# Shaping a minibinder against a Leptospira LEA-2 protein

A phenylalanine lies among the strands of the target, a late embryogenesis abundant LEA-2 subgroup domain-containing protein from Leptospira. The starting 63-residue minibinder rests a tryptophan against it and lays two helices across the surrounding surface.

Target: MRKILLISIFLFISKCSSQYGVIKEVKDDFKNSSTLTLEVYANSESTAKGAKTLFLNFTKSFDSNSAGVIRCAISAKTLVGGQQRFSSSIFLKIDSKKINIKLTANKIAATELLDLSIRSGEFFVTNELQNDILNANSLSVRFYSGEIAYDVDYSNSDLNVIKELIKKRPII

Starting binder: NPSAFDFAGLGGPAREEDIARLRRWLRDVAREEVGEEIEDEEAQRLIEKAVDELMAQLLADDQ

Co-folded model of the target and the binder:
Amino acid sequence: MRKILLISIFLFISKCSSQYGVIKEVKDDFKNSSTLTLEVYANSESTAKGAKTLFLNFTKSFDSNSAGVIRCAISAKTLVGGQQRFSSSIFLKIDSKKINIKLTANKIAATELLDLSIRSGEFFVTNELQNDILNANSLSVRFYSGEIAYDVDYSNSDLNVIKELIKKRPII
Amino acid sequence: NPSAFDFAGLGGPAREEDIARLRRWLRDVAREEVGEEIEDEEAQRLIEKAVDELMAQLLADDQ
């Protein structure tokens, strides 16, 4: 009983990483550059075989030539089956506004051992997208595995931290 | 998150650190698939083998 409790506490601490929902800053004093990062995730509600997860990793870069360009790396955890071509397009739903996003730098990997596929890509969070997000009360994403669509809704807490990233500048 | 890393332009300790971070990320993703209540040695071996397969594909694609 106590041994199981200690293991659970240890594993909980290990899993309770500050990676998600927390803005981190990395500075490079030699380059006079700074990078802010934020990762959030959400699970799909619709599934015959368990939740599907969509990870968003935002990176905001500051250097002598950059005024805080924001990129978003997106990764989907899905099932291996279906073998449809991974769509390089997703839809952002920002309140009632639906925006088609084309992904670049696409990567895919799969293992039959866990019936697990990881698909990823990235896009720029343009000034228009930043403004749309800043004014929003909800954020959802539709992504695809073949012809099957998956929808995820991000929490208000995650949306608020994304807004904080958009507004945040490096500490002097 | 595989697209958050760019291994092609990195070398030495910086590349090794990013590979280690990606491996940890994949391990966490794989653990979620197996479930938190499954902590036996066989489950751990399955997770590590799955992560090895995923890493091999991601690193080869990036090269």

All structures and outcomes here come from computation, not measurement. Edited positions always belong to the binder, and each mutant is compared with its parent, the best design so far.

## Mutant 1

Do Glu33→Pro, Glu36→Asn, Gln57→His and Asp61→Ile make a better, worse or equivalent binder?

Result: Far worse, by prediction. In the parent, Glu33 and Glu36 form salt bridges with target Lys77 and Lys15, Gln57 hydrogen-bonds to target Ala110's backbone, and Asp61 grazes target Lys107. The mutant cannot be placed reliably. Proline may disrupt the first helix, but no edit is isolated.

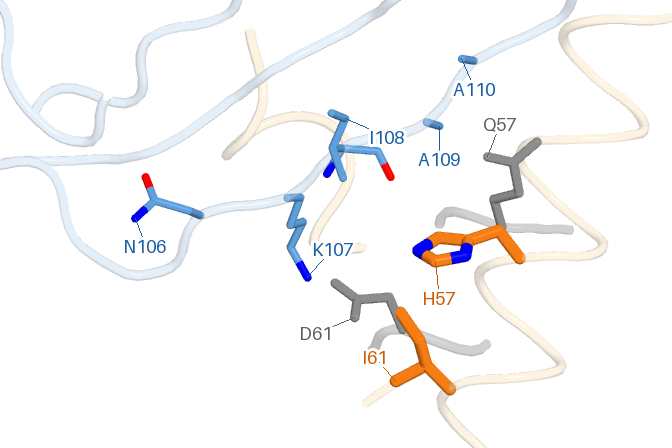
Gln57→His and Asp61→Ile on the parent's pose near target Lys107 and Ala110, with old side chains gray, new ones orange and target residues blue. These views use one predicted model apiece and draw its polar contacts as dashes; the text goes by what most predictions agree on, which may be fewer bonds.

## Mutant 2

Is Gly9→Trp a gain, a loss or neutral for binding?

Result: A large predicted loss. Loop residue Gly9 has no lasting target contact, and the mutant's placement is uncertain, so contacts offer no explanation.

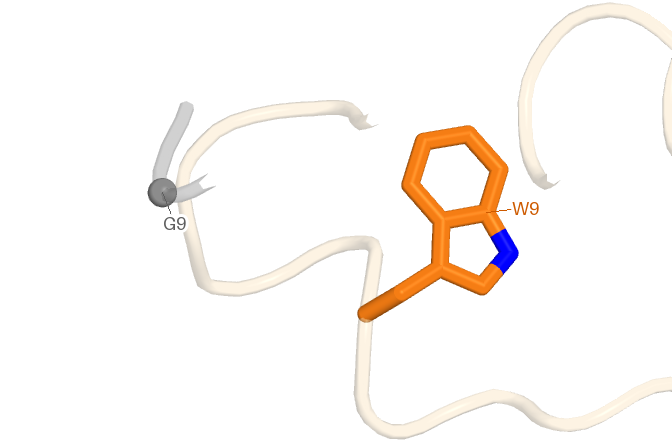
Gly9→Trp on the parent's pose, with no target residue close enough to draw.

## Mutant 3

Is the effect of Asn1→Gly, Glu36→Gln and Glu53→Arg on affinity positive, negative or null?

Result: Strongly negative in the model, with no dependable pose. Asn1 has no steady partner, but Glu36 loses the charge that pairs with target Lys15. On the second helix, Glu53 hydrogen-bonds to target Thr111, a role that arginine, chiefly a donor, may fill poorly.

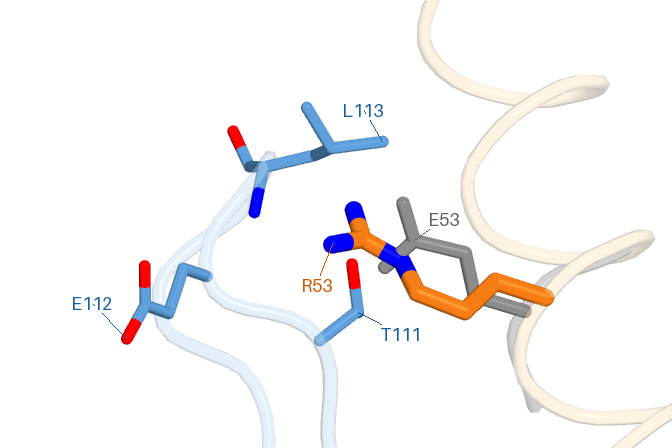
Glu53→Arg on the parent's pose beside target Thr111, Glu112 and Leu113.

## Mutant 4

Do Asn1→Leu, Phe5→Asn, Glu33→Arg and Ala50→Val mature affinity?

Result: No, predicted affinity erodes sharply, and no clear pose emerges. Asn1 and Phe5 have no steady partners to lose. Arg33 could repel target Lys77, and valine could crowd Ala50's place against target Leu113 and Leu114.

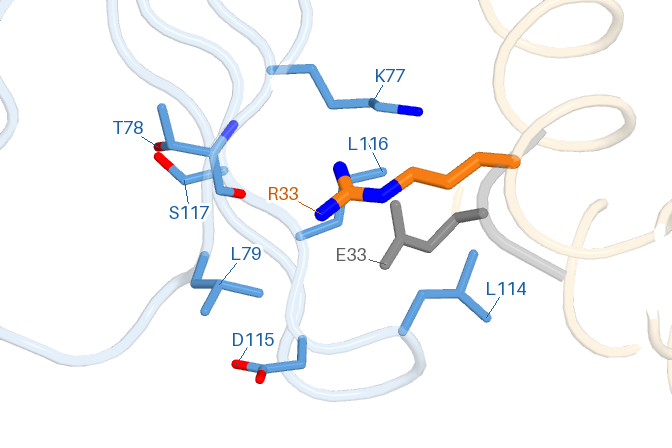
Glu33→Arg on the parent's pose near target Lys77, Leu114 and Leu116.

## Mutant 5

Does Gly11→Ser make the binder hold the target better?

Result: Yes, predicted binding goes up, and this becomes the parent. Neither residue touches the target consistently, so contacts leave the gain unexplained. Serine may restrain a flexible loop.

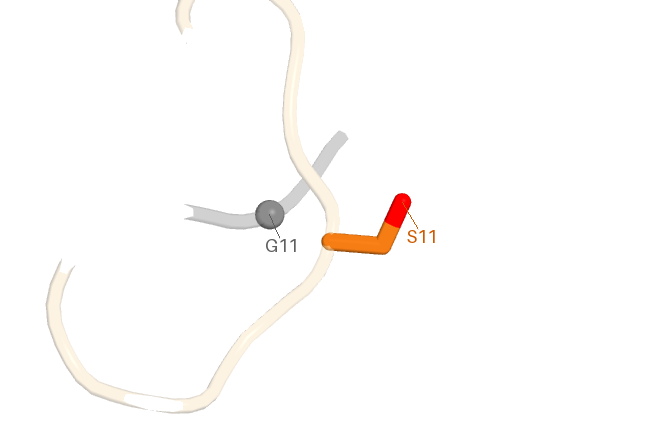
Gly11→Ser with the old binder laid onto the new pose and no target residue close enough to draw.

## Mutant 6

Do Pro2→Asn, Phe5→Leu and Asp18→Lys give a better, worse or equivalent binder?

Result: Better, by prediction, and all three carry forward. On the first helix, Asp18 only brushes target Thr37 and Thr59, whereas the longer, positive Lys18 forms a salt bridge with target Glu122. That pairing plausibly helps, though it is not tested alone. Position 2 touches the target lightly before and after, and position 5 still has no steady partner.

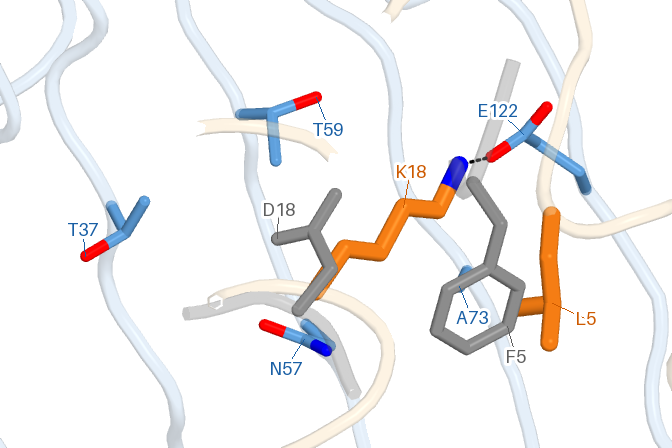
Asp18→Lys and Phe5→Leu with target Thr37, Thr59, Ala73 and Glu122.

## Mutant 7

Do Pro13→Asp, Glu53→Arg and Gln57→Ile amount to a gain, a loss or no change?

Result: A large computed loss, without a trustworthy pose. Pro13 rests on target Asp28, which another aspartate might repel. Glu53's hydrogen bond is again at risk, and isoleucine's side chain cannot reproduce Gln57's bond to target Ala110.

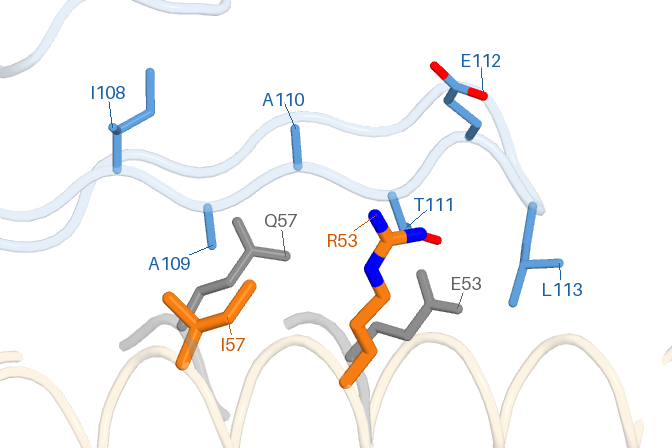
Gln57→Ile and Glu53→Arg on the parent's pose beside target Ala109, Ala110 and Thr111.

## Mutant 8

On this parent, is the effect of Gly9→Trp positive, negative or null?

Result: Strongly negative for predicted affinity. Unlike glycine, tryptophan finds partners, target Ala73 and Ser120, but the binder shifts and its Pro13 leaves target Asp28. The new packing seems to cost the existing fit.

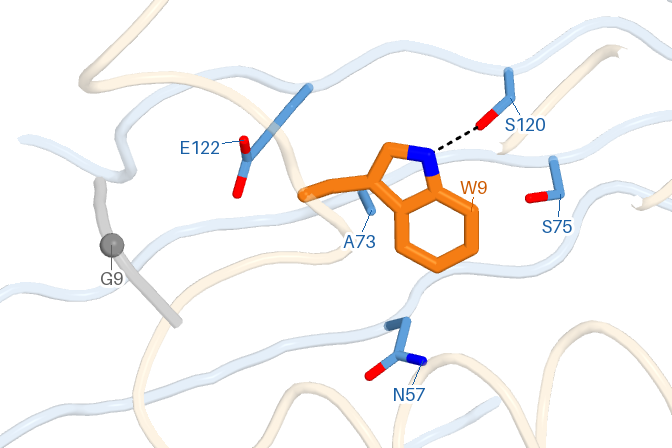
Gly9→Trp near target Ala73 and Ser120, with the old binder laid onto the new pose.

## Mutant 9

Are Ala50→Glu, Glu53→Met and Gln57→Glu affinity-maturing?

Result: No, modelled affinity falls steeply, and the pose is unresolved. Glu50 would press a charge against target Leu113 and Leu114, while Met53 and Glu57 are ill suited to the parent's hydrogen bonds with target Thr111 and Ala110. Any of these could contribute.

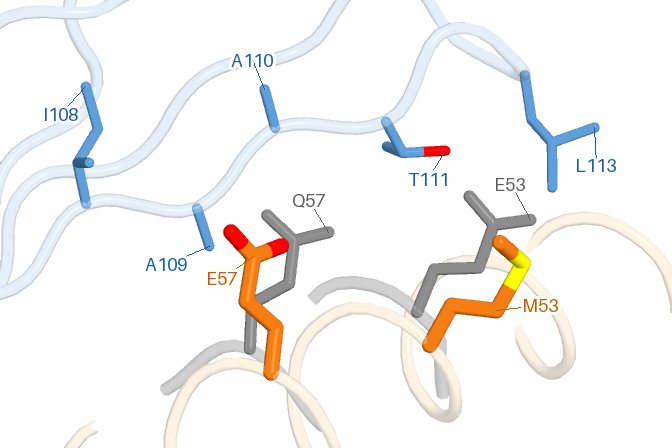
Gln57→Glu and Glu53→Met on the parent's pose near target Ala110, Thr111 and Leu113.

## Mutant 10

Do Gly9→Trp, Arg21→Gly, Asp28→Met and Glu33→Ala improve binding?

Result: Yes, predicted binding rises, and all four join the parent. Along the first helix, Met28 packs on target Tyr41 where aspartate had no steady partner. Ala33 gives up the salt bridge to target Lys77 but nestles against target Leu114 and Leu116. Gly21 surrenders arginine's hydrogen bond to target Thr37 and salt bridge to target Glu39.

Trp9, unfavorable alone, now grazes target Arg71. The other edits may let the binder settle differently and accommodate it, but credit belongs to the set.

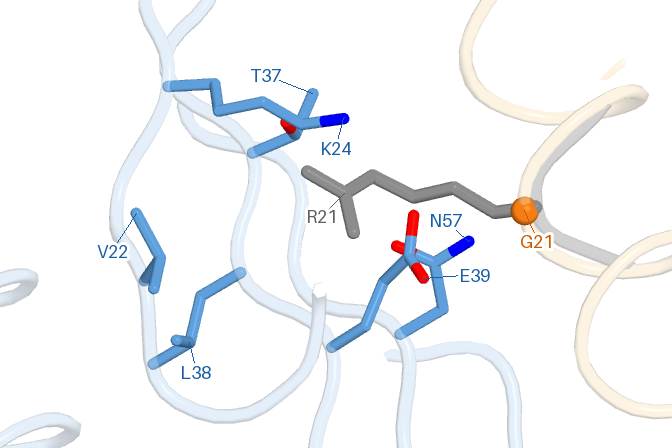
Arg21→Gly near target Thr37, Glu39 and Asn57.

## Mutant 11

With Ala4→Lys, Trp25→Phe and Gln63→Leu, is the binder better, worse or equivalent?

Result: Predicted to be far worse, with no convincing placement. Ala4 and Gln63 contribute little contact, whereas Trp25 spans target Thr53, Phe55, Ser75, Ala76 and Ile118. A smaller ring may underfill that patch.

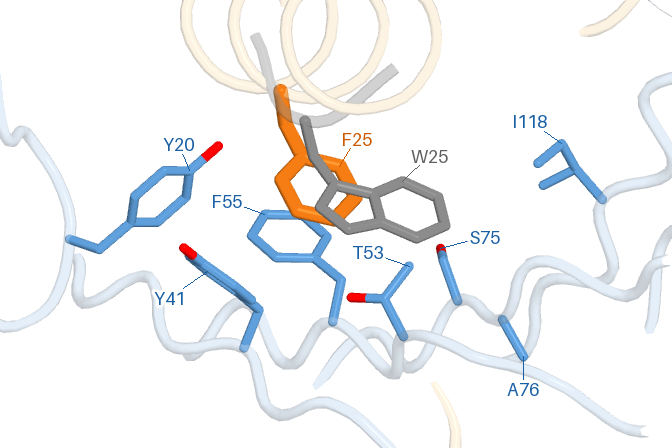
Trp25→Phe on the parent's pose near target Thr53, Phe55 and Ile118.

## Mutant 12

Are Gly12→Pro, Ile38→Ala and Lys49→Arg a gain, a loss or neutral?

Result: A predicted gain, making this the parent. The edited residues explain little: position 12 still skims target Asp28, position 38 has no steady partner, and Arg49 touches target Leu113 less than lysine does. However, binder Trp9, Ser11 and Pro13 gain packing on target Glu122, Asp28 and Val26, respectively. Proline may stiffen this stretch in a useful shape.

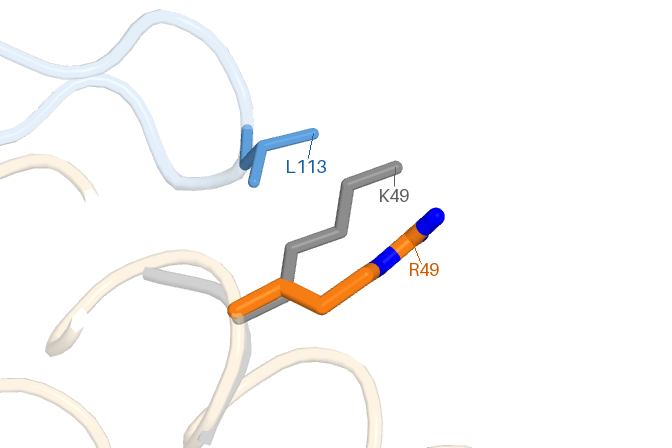
Lys49→Arg beside target Leu113.

## Mutant 13

Is the effect of Asn2→Leu, Arg24→Glu, Trp25→Tyr and Arg49→Phe positive, negative or null?

Result: Strongly negative for computed affinity, and the pose is uncertain. Asn2 and Arg49 make only glancing contacts. Binder Arg24 forms a salt bridge with target Glu39, which glutamate could repel, and tyrosine may cover less of the target's Phe55 patch than tryptophan.

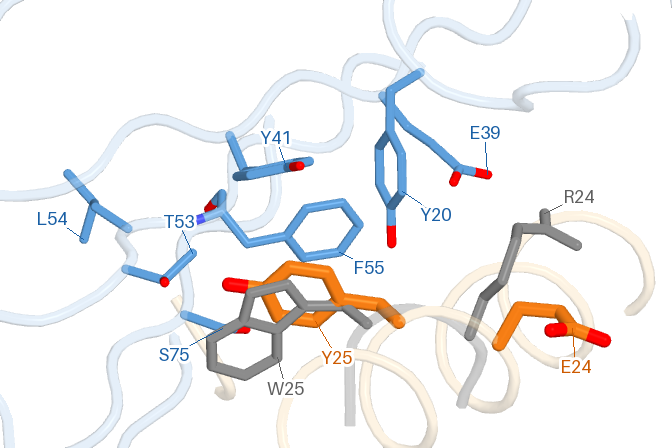
Trp25→Tyr and Arg24→Glu on the parent's pose near target Glu39, Tyr41 and Phe55.

## Mutant 14

Do Leu10→His, Lys18→Thr and Trp25→Ile mature affinity?

Result: No, predicted affinity erodes. His10 loses leucine's packing on target Thr59. The shorter, neutral Thr18 loses the salt bridge to target Glu122 and hydrogen bonds to target Asn57 and Thr59. Ile25 keeps target Phe55 and Ser75 but misses Thr53, Ala76 and Ile118. New contacts from binder Ser11 and Met28 apparently cannot compensate.

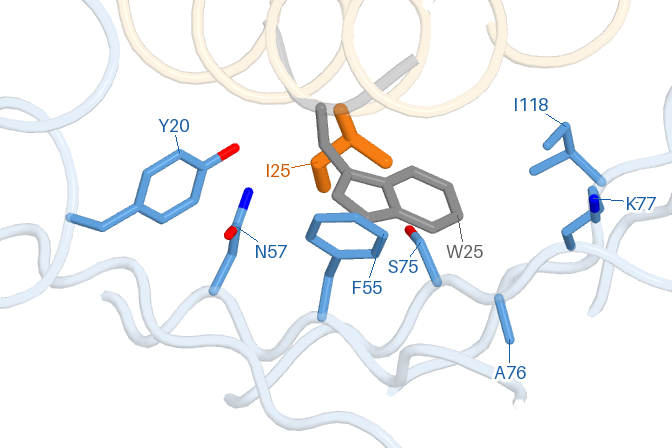
Trp25→Ile near target Phe55, Ser75, Ala76 and Ile118.

## Mutant 15

Do Gly21→Phe, Glu32→Leu and Asp62→Ser strengthen binding?

Result: No, binding is expected to be much worse, and no reliable pose is found. Phenylalanine may not fit where Gly21 approaches target Glu39, Phe55 and Asn57, and serine cannot keep Asp62's salt bridge to target Lys107. Glu32 only brushes target Thr53.

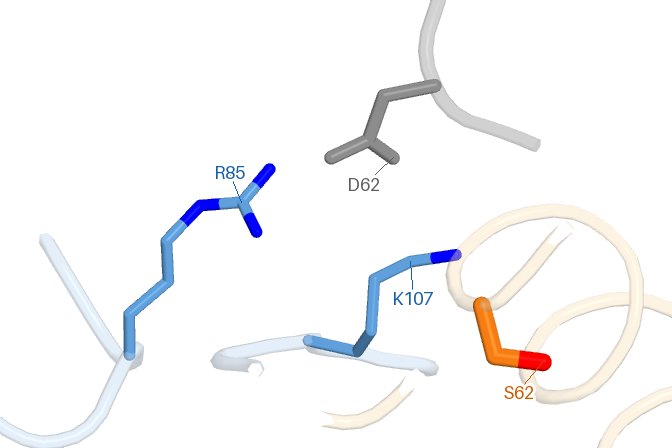
Asp62→Ser on the parent's pose near target Arg85 and Lys107.

## Mutant 16

Does Ser3→Gly give a better, worse or equivalent binder?

Result: About equivalent, by prediction, so the parent stays. A backbone hydrogen bond to target Thr104 gives way to light contact, suggesting that this bond matters little.

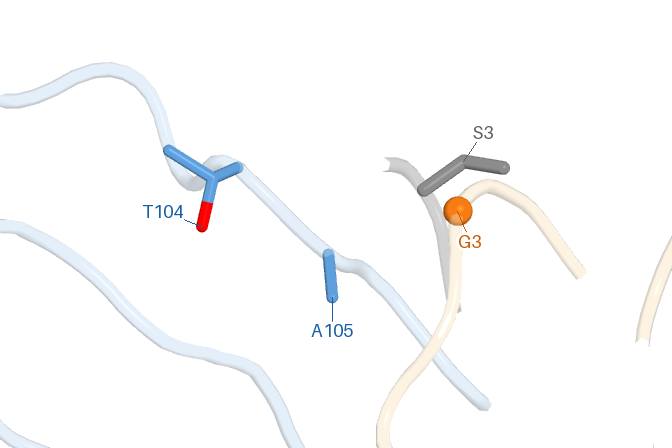
Ser3→Gly beside target Thr104 and Ala105.

## What does this target want from a binder?

The best design is mutant 12, which also inherits the edits of mutants 5, 6 and 10. It is predicted to bind far better than the start, with a confidently modelled interface.

Final binder: NNSALDFAWLSPPAREEKIAGLRRWLRMVAREAVGEEAEDEEAQRLIERAVDELMAQLLADDQ

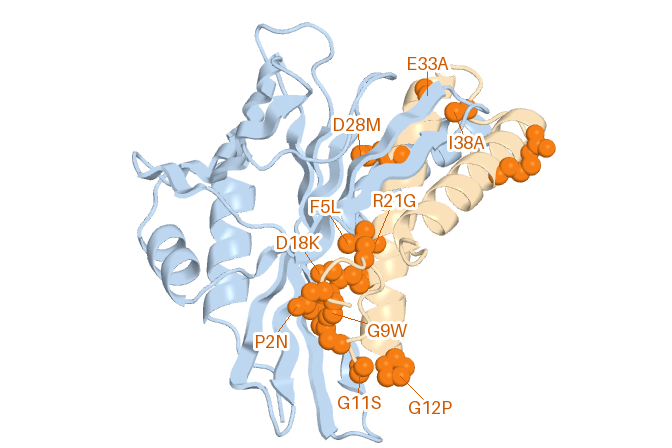
The final complex, with the target pale blue, the binder pale orange and side chains that differ from the start as orange spheres.

The predictions favor a broad hydrophobic footprint. Binder Trp25 covers the target's Phe55 and Ile118, and Met28 meets target Tyr41. Binder Val34, Leu46 and the small Ala50 gather at target Leu114, while Leu54 and Leu58 lie over the strand around target Ala109.

Around this, they favor matched polar partners: binder Lys18, Arg24 and Asp62 opposite target Glu122, Glu39 and Lys107, and binder Glu53 and Gln57 hydrogen-bonding to target Thr111 and Ala110. In the opening loop, they favor serine at 11 and accept tryptophan at 9 only alongside other edits.

They discourage shrinking Trp25, enlarging Ala50, putting a ring in place of Gly21 and replacing those polar partners, although each warning rests on mutants with several edits.